Scientist: Which surface of the target does this nanobody cover?

Colleague: A mostly helical face of an HPt domain-containing protein from Endozoicomonas, where hydrophobic side chains lie among polar and charged ones. All the structures and outcomes here are computed, with no experimental test behind them.

Scientist: The target sequence is: MLDLTNLQQITDGNRAMLNSLLSEFVRTTDSDLKDLANAVSSQQKDLITRLSHRIKGAASIVGASELAELTGELETKGKQAHPDDSSELLNKIIDCYNDVSKEIDLYK

The starting nanobody, numbered sequentially rather than by an antibody scheme, is: QVQLQESGGGLVQPGGSLRLSCAASGSILDIYIMGWYRQAPGKQRELVAAIDSAGSTFYADSVKGRFTISRDNAKNTVYLQMNSLKPEDTAVYYCTAIRVDTFPLYWGQGTQVTVSS

Modelled complex:
């Protein structure tokens, strides 16, 4: 689920630094997902694109590849003139993130 | 799109001190961690010290008690105070930055530190 290889290389195996990065990922992504949900319900396409890109980048750093793929898909939809129903993709993103967040809690 | 500029390297005798500085510019929003890595000839690059945006510090065991990392948020600058320097500390020191929303680390061009008797 999580592939921590990248973070372990970045932190040179320093566990406290790794935990600091994982905690920041959870803190910022909790906030970004709340904002993304509001942007989806308000059909704010520019904000959907920007927030999806931001979450995708963070997910890539921590090795949450499915989350990065799903948020990348939502980023693409945010650029379309007539985006399809984004609510189902958002629900998949939230479910995936919840699994990632639980895995982070167990690791720390 | 983060640019990192190191300064403060040089030649010093064992037991001496140096202070490294690194200023960040460009897309500096969301920088979470700033830090220092070093690479000696023929060796892999290793973490020296890092500091997160909350002020928590992380050190390699080999430098604990001798090196101190700090940051000046107003100047987007991180400092590494290096005391009690040893020949084993000889390396190129690289400033690094991590933004949570981008992949991966940003790196400076490095500054040489040489500790020689």
């Amino acid at each position: 689920m999580l592939d921590l290889t990248n973070l372990q290389q970045i932190t040179d195996g320093n566990r406290a630094m790794l935990n600091s990065l994982l905690s920041e990922f959870v803190r910022t992504t909790d906030s970004d997902l709340k904002d993304l949900a509001n942007a989806v319900s308000s059909q704010q396409k520019d904000l959907i694109t920007r927030l999806s890109h931001r979450i995708k980048g963070a997910a890539s750093i921590v090795g949450a590849s499915e989350l990065a793929e799903l948020t990348g898909e939502l980023e693409t939809k945010g650029k379309q003139a007539h985006p399809d129903d984004s609510s189902e993709l958002l629900n998949k993103i939230i479910d995936c993130y919840n699994d990632v967040s639980k895995e982070i809690d167990l690791y720390k | 799109q983060v640019q990192l500029q190191e300064s403060g390297g040089g030649l010093v005798q064992p037991g001496g001190s140096l202070r490294l500085s690194c200023a960040a510019s460009g897309s500096i929003l969301d920088i979470y961690i700033m830090g220092w890595y070093r690479q000696a000839p023929g060796k892999q690059r290793e973490l020296v010290a890092a500091i997160d945006s909350a002020g928590s510090t992380f050190y390699a065991d080999s430098v604990k008690g001798r090196f101190t990392i700090s940051r000046d948020n107003a100047k987007n600058t991180v400092y590494l105070q290096m005391n009690s320097l040893k020949p084993e500390d000889t390396a190129v020191y690289y400033c690094t930055a991590i933004r949570v929303d981008t992949f991966p680390l940003y790196w400076g061009q490095g500054t040489q530190v040489t500790v020689s008797s």

That is our reference until a design improves on it. What happens with I98V and T102I in CDR3?

Colleague: Together they are predicted to weaken binding. Binder Ile98 rests against target Leu21, which the shorter valine hardly reaches. Position 102 stays marginal, brushing target Ile61 and now Gly57. Lost hydrophobic contact may be the cost, but the changes are not separated.

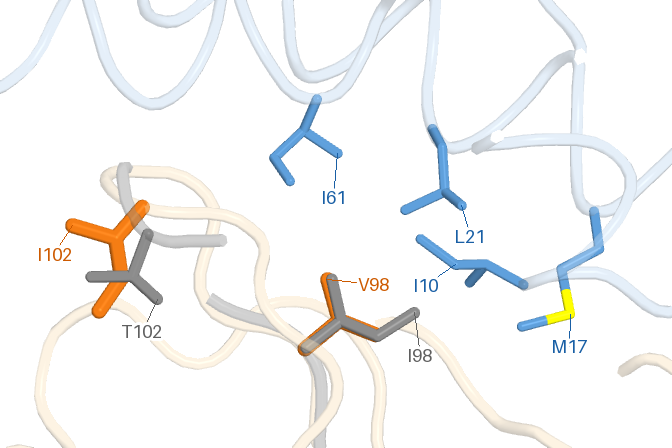
I98V and T102I near target Ile10, Met17, Leu21 and Ile61, with old side chains gray, new ones orange and target residues blue. In every panel, a dashed line is a polar contact in that particular model; the text follows the consensus of the predictions, so the two can differ.

Scientist: And I33V in CDR1 with L105Q in CDR3?

Colleague: Predicted binding is much weaker. In the reference, binder Ile33 meets target Met17 and Leu21, and binder Leu105 meets target Ile10. Both changes reduce hydrophobic surface, but the design has no reliable pose, so the cause is uncertain.

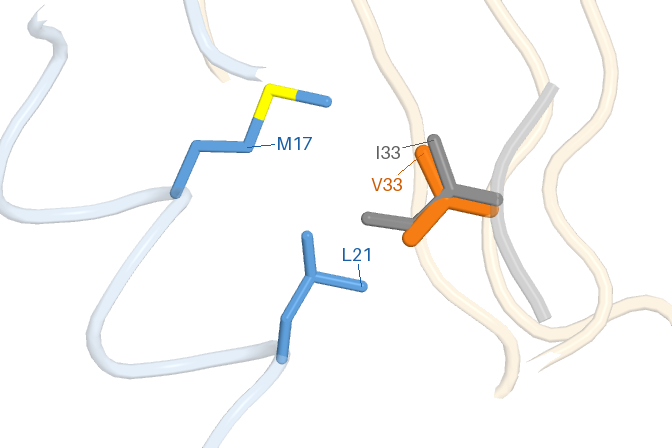
I33V beside target Met17 and Leu21.

Scientist: What about D52T in CDR2?

Colleague: It is predicted to weaken binding sharply. Binder Asp52 hydrogen-bonds to target Ser20, and threonine may lack the reach or geometry to do so. The model cannot place this design with confidence.

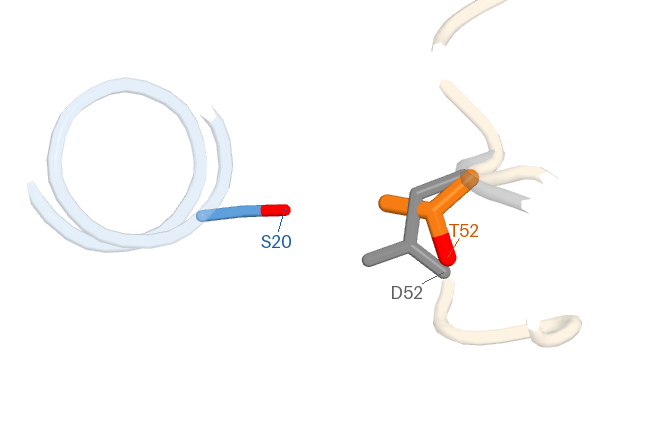
D52T overlaid on the reference pose, near target Ser20.

Scientist: And A50L, also in CDR2?

Colleague: A large loss of binding is predicted. Binder Ala50 lies against target Met17, where there may be no room for leucine, though no dependable pose emerges to confirm that.

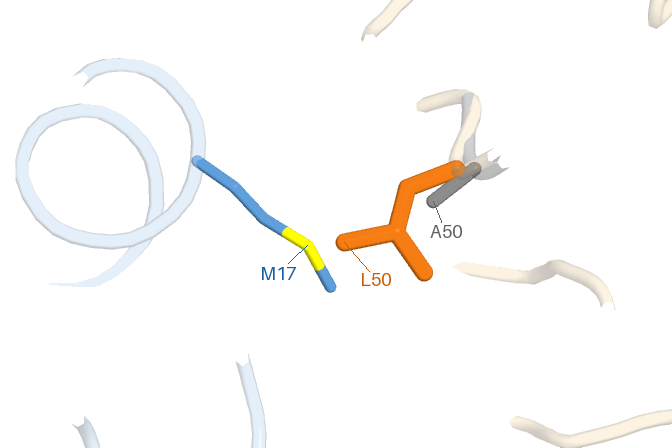
A50L overlaid on the reference pose, near target Met17.

Scientist: How do D101Y and P104Q in CDR3 fare?

Colleague: They are predicted to strengthen binding greatly, and both enter the reference. Binder Asp101 contacts target Arg54, while tyrosine also covers target Thr28 and Asp32. Binder Pro104 has no steady contact, and glutamine only grazes target Ile61. Nearby, binder Thr102 gains contact with target Arg54, and binder Phe103 with target Glu24. The broad ring is a plausible contributor, though replacing proline may also reshape the loop.

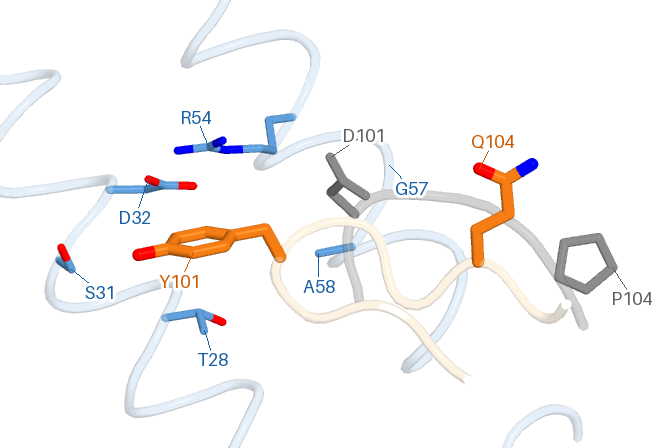
D101Y and P104Q with target Thr28, Ser31, Asp32, Arg54, Gly57 and Ala58.

Scientist: What does A50L do in this new reference?

Colleague: Again it is predicted to weaken binding severely, with no trustworthy pose. The altered CDR3 apparently does nothing to accommodate a larger residue where alanine meets target Met17.

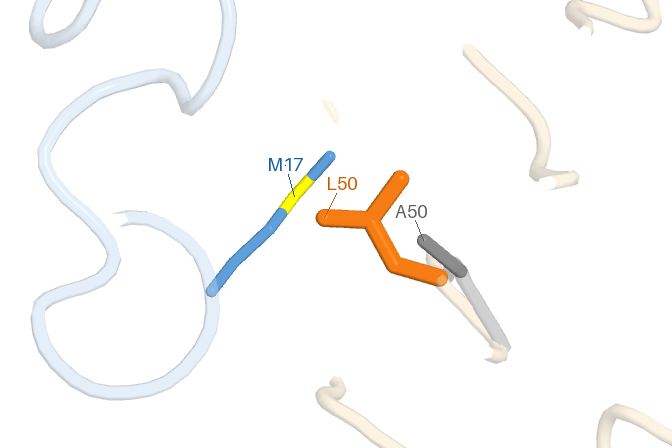
A50L superimposed on the reference pose, beside target Met17.

Scientist: What about Y32N in CDR1?

Colleague: Predicted binding falls steeply. Binder Tyr32 hydrogen-bonds to the side chain and backbone of target Ser20 and lies against Leu21 and Glu24. Asparagine keeps only the Glu24 contact, and the bond from binder Asp52 to target Ser20 disappears too. Either the ring or the hydrogen bonds could matter.

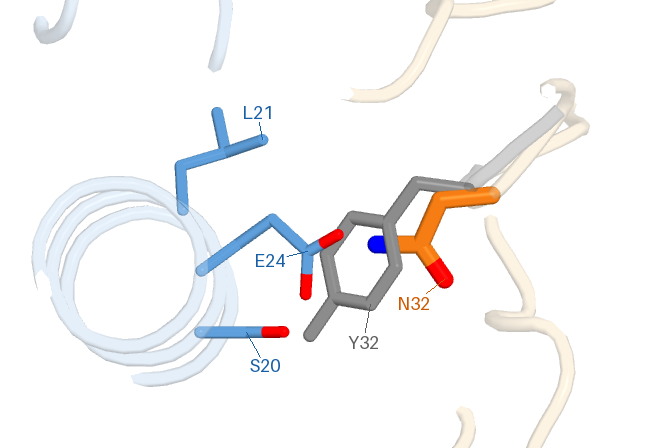
Y32N with target Ser20, Leu21 and Glu24.

Scientist: And Y32F?

Colleague: This change is predicted to strengthen binding, and it joins the reference. Phenylalanine gives up the hydroxyl and its hydrogen bonds but still covers target Ser20, Leu21 and Glu24. Taken with the asparagine result, that suggests the ring is what counts. The hydroxyl's bonds may not repay the cost of removing it from water.

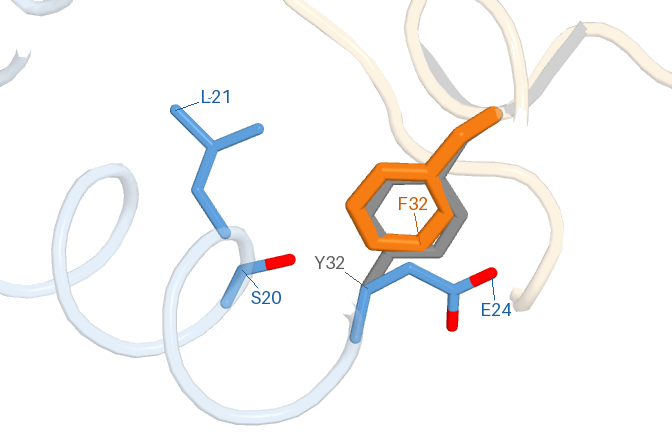
Y32F with target Ser20, Leu21 and Glu24.

Scientist: Back in CDR3, what does Y101V do?

Colleague: It is predicted to weaken binding substantially. Valine retains target Arg54 but loses Thr28 and Asp32, probably because it is too short to span them. Binder Val100 gains contact with target Glu24, without making up the difference.

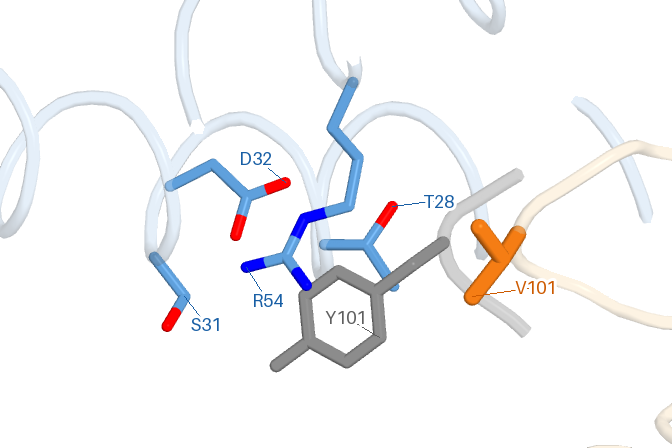
Y101V near target Thr28, Ser31, Asp32 and Arg54.

Scientist: And F103L in the same loop?

Colleague: Predicted binding is essentially unchanged, so the reference keeps Phe103. Its ring touches target Leu21, Glu24, Phe25, Ala58 and Ile61, whereas leucine holds just Phe25 and Ile61. A sizeable hydrophobic side chain against those residues may be enough.

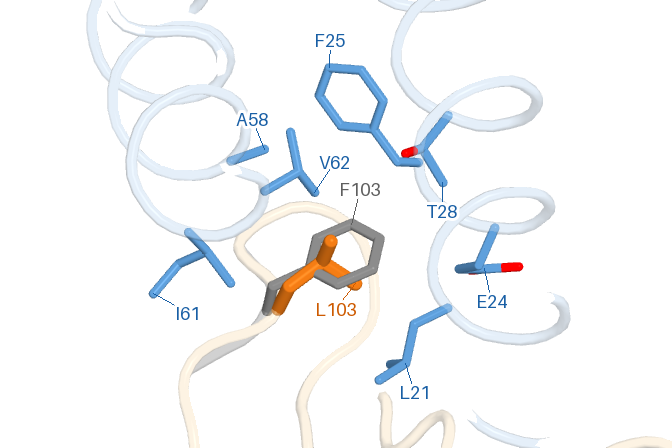
F103L among target Leu21, Glu24, Phe25, Ala58 and Ile61.

Scientist: What comes of Y59T in CDR2?

Colleague: Much weaker binding is predicted. Both tyrosine and threonine only skim target Asn14, so the local contacts do not explain it. Binder Phe103 loses contact with target Ala58, which could reflect a wider shift.

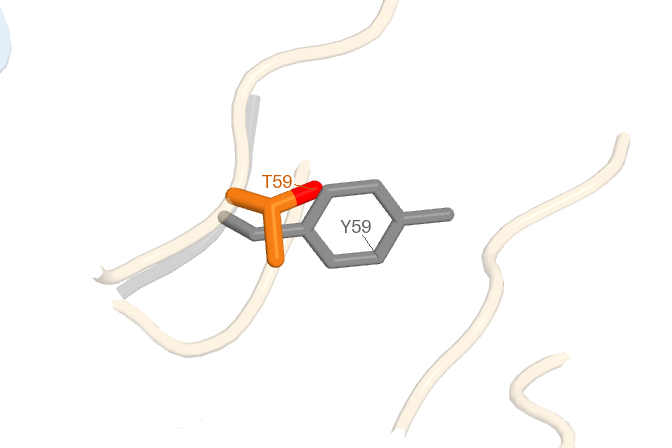
Y59T, with no target residue close enough to be drawn.

Scientist: And L105Y in CDR3?

Colleague: It is predicted to weaken binding considerably. Binder Leu105 only brushes target Ile10 in this reference, and tyrosine makes fuller contact. The contacts leave the loss unexplained, and show that touching more of the target need not help.

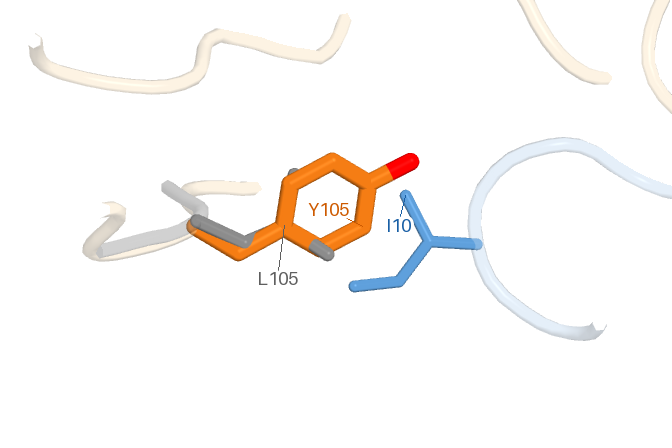
L105Y beside target Ile10.

Scientist: How about Y101P?

Colleague: Binding is predicted to weaken. Proline keeps target Thr28 and Arg54 but lacks tyrosine's contact with Asp32, perhaps because its compact ring cannot reach. Binder Val100 again picks up target Glu24.

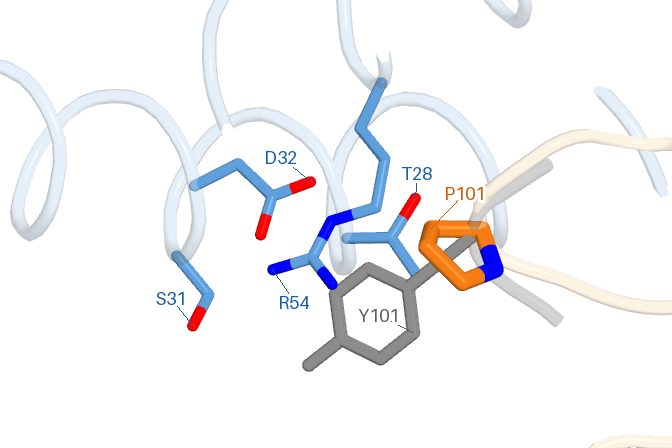
Y101P near target Thr28, Ser31, Asp32 and Arg54.

Scientist: And Y101N?

Colleague: Here the predicted weakening is large. Asparagine also keeps target Thr28 and Arg54 and loses Asp32, while binder Phe103 gains target Val62. A small amide seems a poor substitute for the aromatic ring, but the contacts do not say why it fares worse than proline.

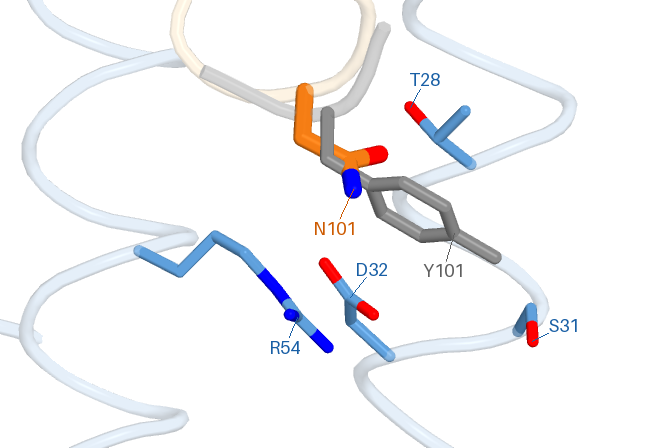
Y101N near target Thr28, Ser31, Asp32 and Arg54.

Scientist: What about I98T together with F103Y?

Colleague: The pair is predicted to weaken binding greatly. Threonine hardly reaches target Leu21, against which binder Ile98 sits. Tyrosine at 103 keeps target Leu21 and Ile61 but loses Glu24, Phe25 and Ala58. Binder Glu46 is no longer near the like charge of target Asp12, yet any relief is outweighed. Both changes bring hydroxyls to a hydrophobic patch, and either could be responsible.

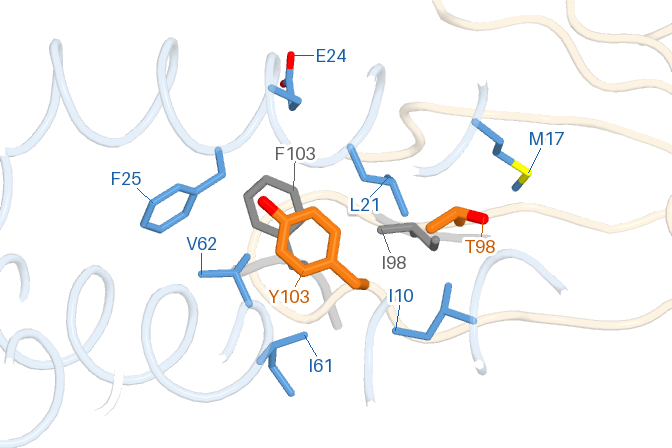
I98T and F103Y with target Ile10, Met17, Leu21, Glu24, Phe25, Ile61 and Val62.

Scientist: What does Y101E do?

Colleague: Predicted binding drops sharply, and the pose becomes unreliable. Tyrosine spans target Thr28, Asp32 and Arg54. Glutamate might pair with the arginine, but it gives up the ring and could be repelled by the aspartate.

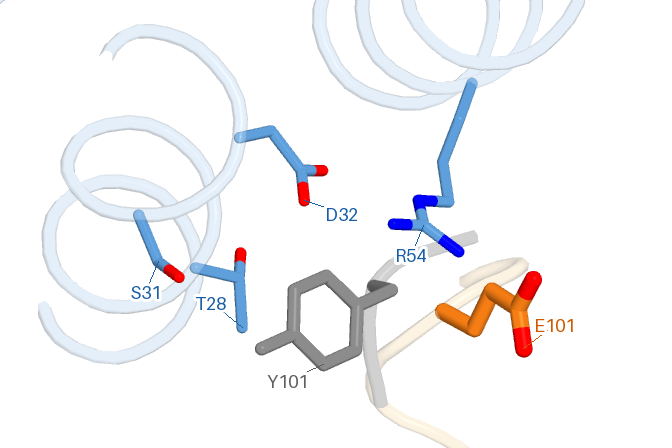
Y101E with target Thr28, Ser31, Asp32 and Arg54.

Scientist: And next door, V100S?

Colleague: That is predicted to strengthen binding, and the reference takes it on. Binder Val100 only grazes target Glu24, Arg27 and Thr28, whereas serine hydrogen-bonds to Glu24. A small hydrogen-bond donor seems to suit this polar stretch better than a loosely seated hydrophobic group.

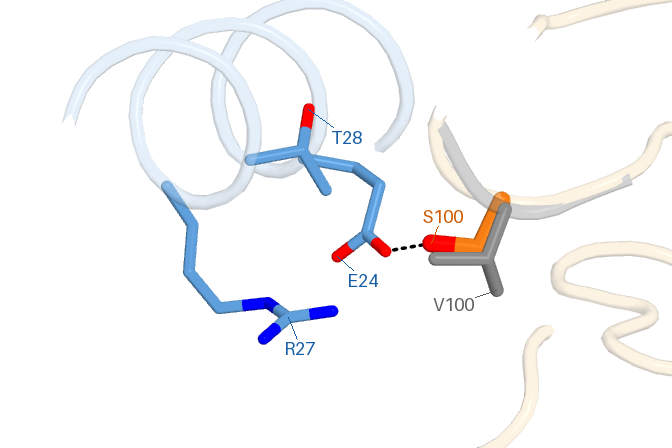
V100S beside target Glu24, Arg27 and Thr28.

Scientist: How does F103S fare?

Colleague: Binding is predicted to be far weaker. Serine keeps target Ile61 but loses the ring's contacts with Leu21, Glu24, Phe25 and Ala58. Since leucine is tolerated here, the likely problem is the loss of hydrophobic bulk.

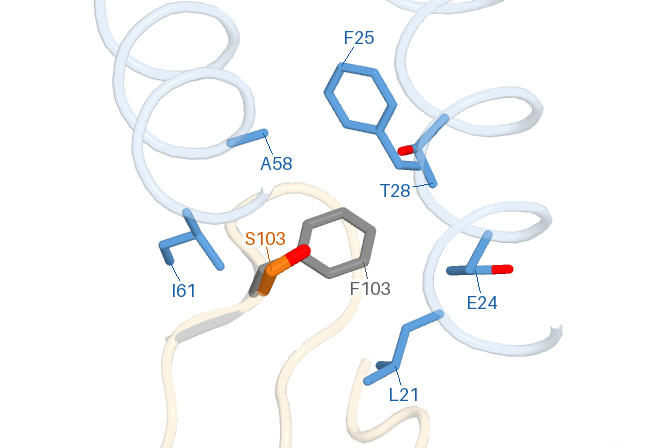
F103S among target Leu21, Glu24, Phe25, Ala58 and Ile61.

Scientist: And Y101S?

Colleague: It is predicted to weaken binding. Tyrosine's close fit against target Thr28, Asp32 and Arg54 gives way to glancing contacts with Thr28, Arg54 and Ala58. Reduced coverage probably matters, although serine costs less than valine or asparagine does in the earlier reference, so size alone does not set the penalty.

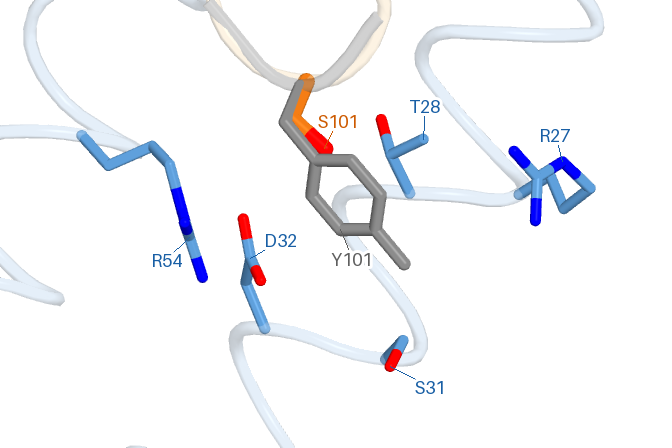
Y101S near target Arg27, Thr28, Ser31, Asp32 and Arg54.

Scientist: Which design is best overall?

Colleague: The one carrying Y32F, V100S, D101Y and P104Q. It has a confidently modelled interface and is predicted to bind much more strongly than the starting nanobody. Its sequence is: QVQLQESGGGLVQPGGSLRLSCAASGSILDIFIMGWYRQAPGKQRELVAAIDSAGSTFYADSVKGRFTISRDNAKNTVYLQMNSLKPEDTAVYYCTAIRSYTFQLYWGQGTQVTVSS

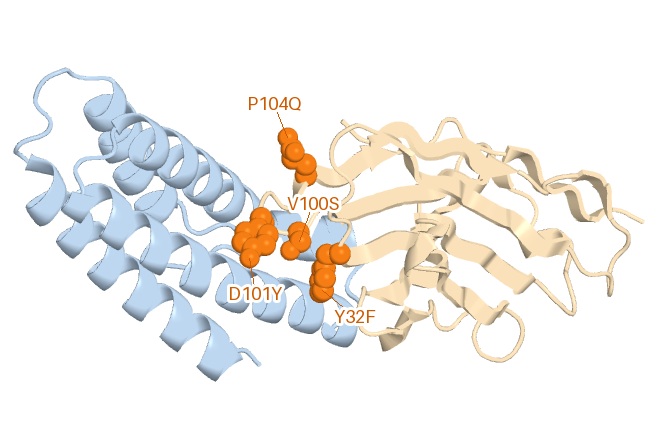
The final complex, with the target pale blue, the binder pale orange and side chains that differ from the start as orange spheres.

Scientist: So what does this target want from a binder?

Colleague: The predictions favor hydrophobic cover for target Met17, Leu21, Phe25 and Ile61. That means an aromatic ring at binder position 32, preferably phenylalanine, and phenylalanine or leucine at 103. Small Ala50 suits the spot against target Met17. Binder Ile33 and Ile98 also seem worth keeping, though their evidence comes from paired changes.

Across target Thr28, Asp32 and Arg54, tyrosine at binder position 101 is favored over every replacement tried, while the separate value of Gln104 is unknown. Polar side chains are favored where they have a particular partner, as binder Asp52 does in target Ser20 and binder Ser100 in target Glu24. The framework also takes part, with binder Tyr37 hydrogen-bonding to the backbone of target Ile10, and the backbone of binder Leu47 to target Asp12, but neither position is varied.

The predictions argue against bulk at binder position 50, threonine at 52, small polar residues at 32 or 103, and small or acidic ones at 101. They also favor leaving binder Tyr59 and Leu105 alone, since even a side chain with little target contact can be costly to replace.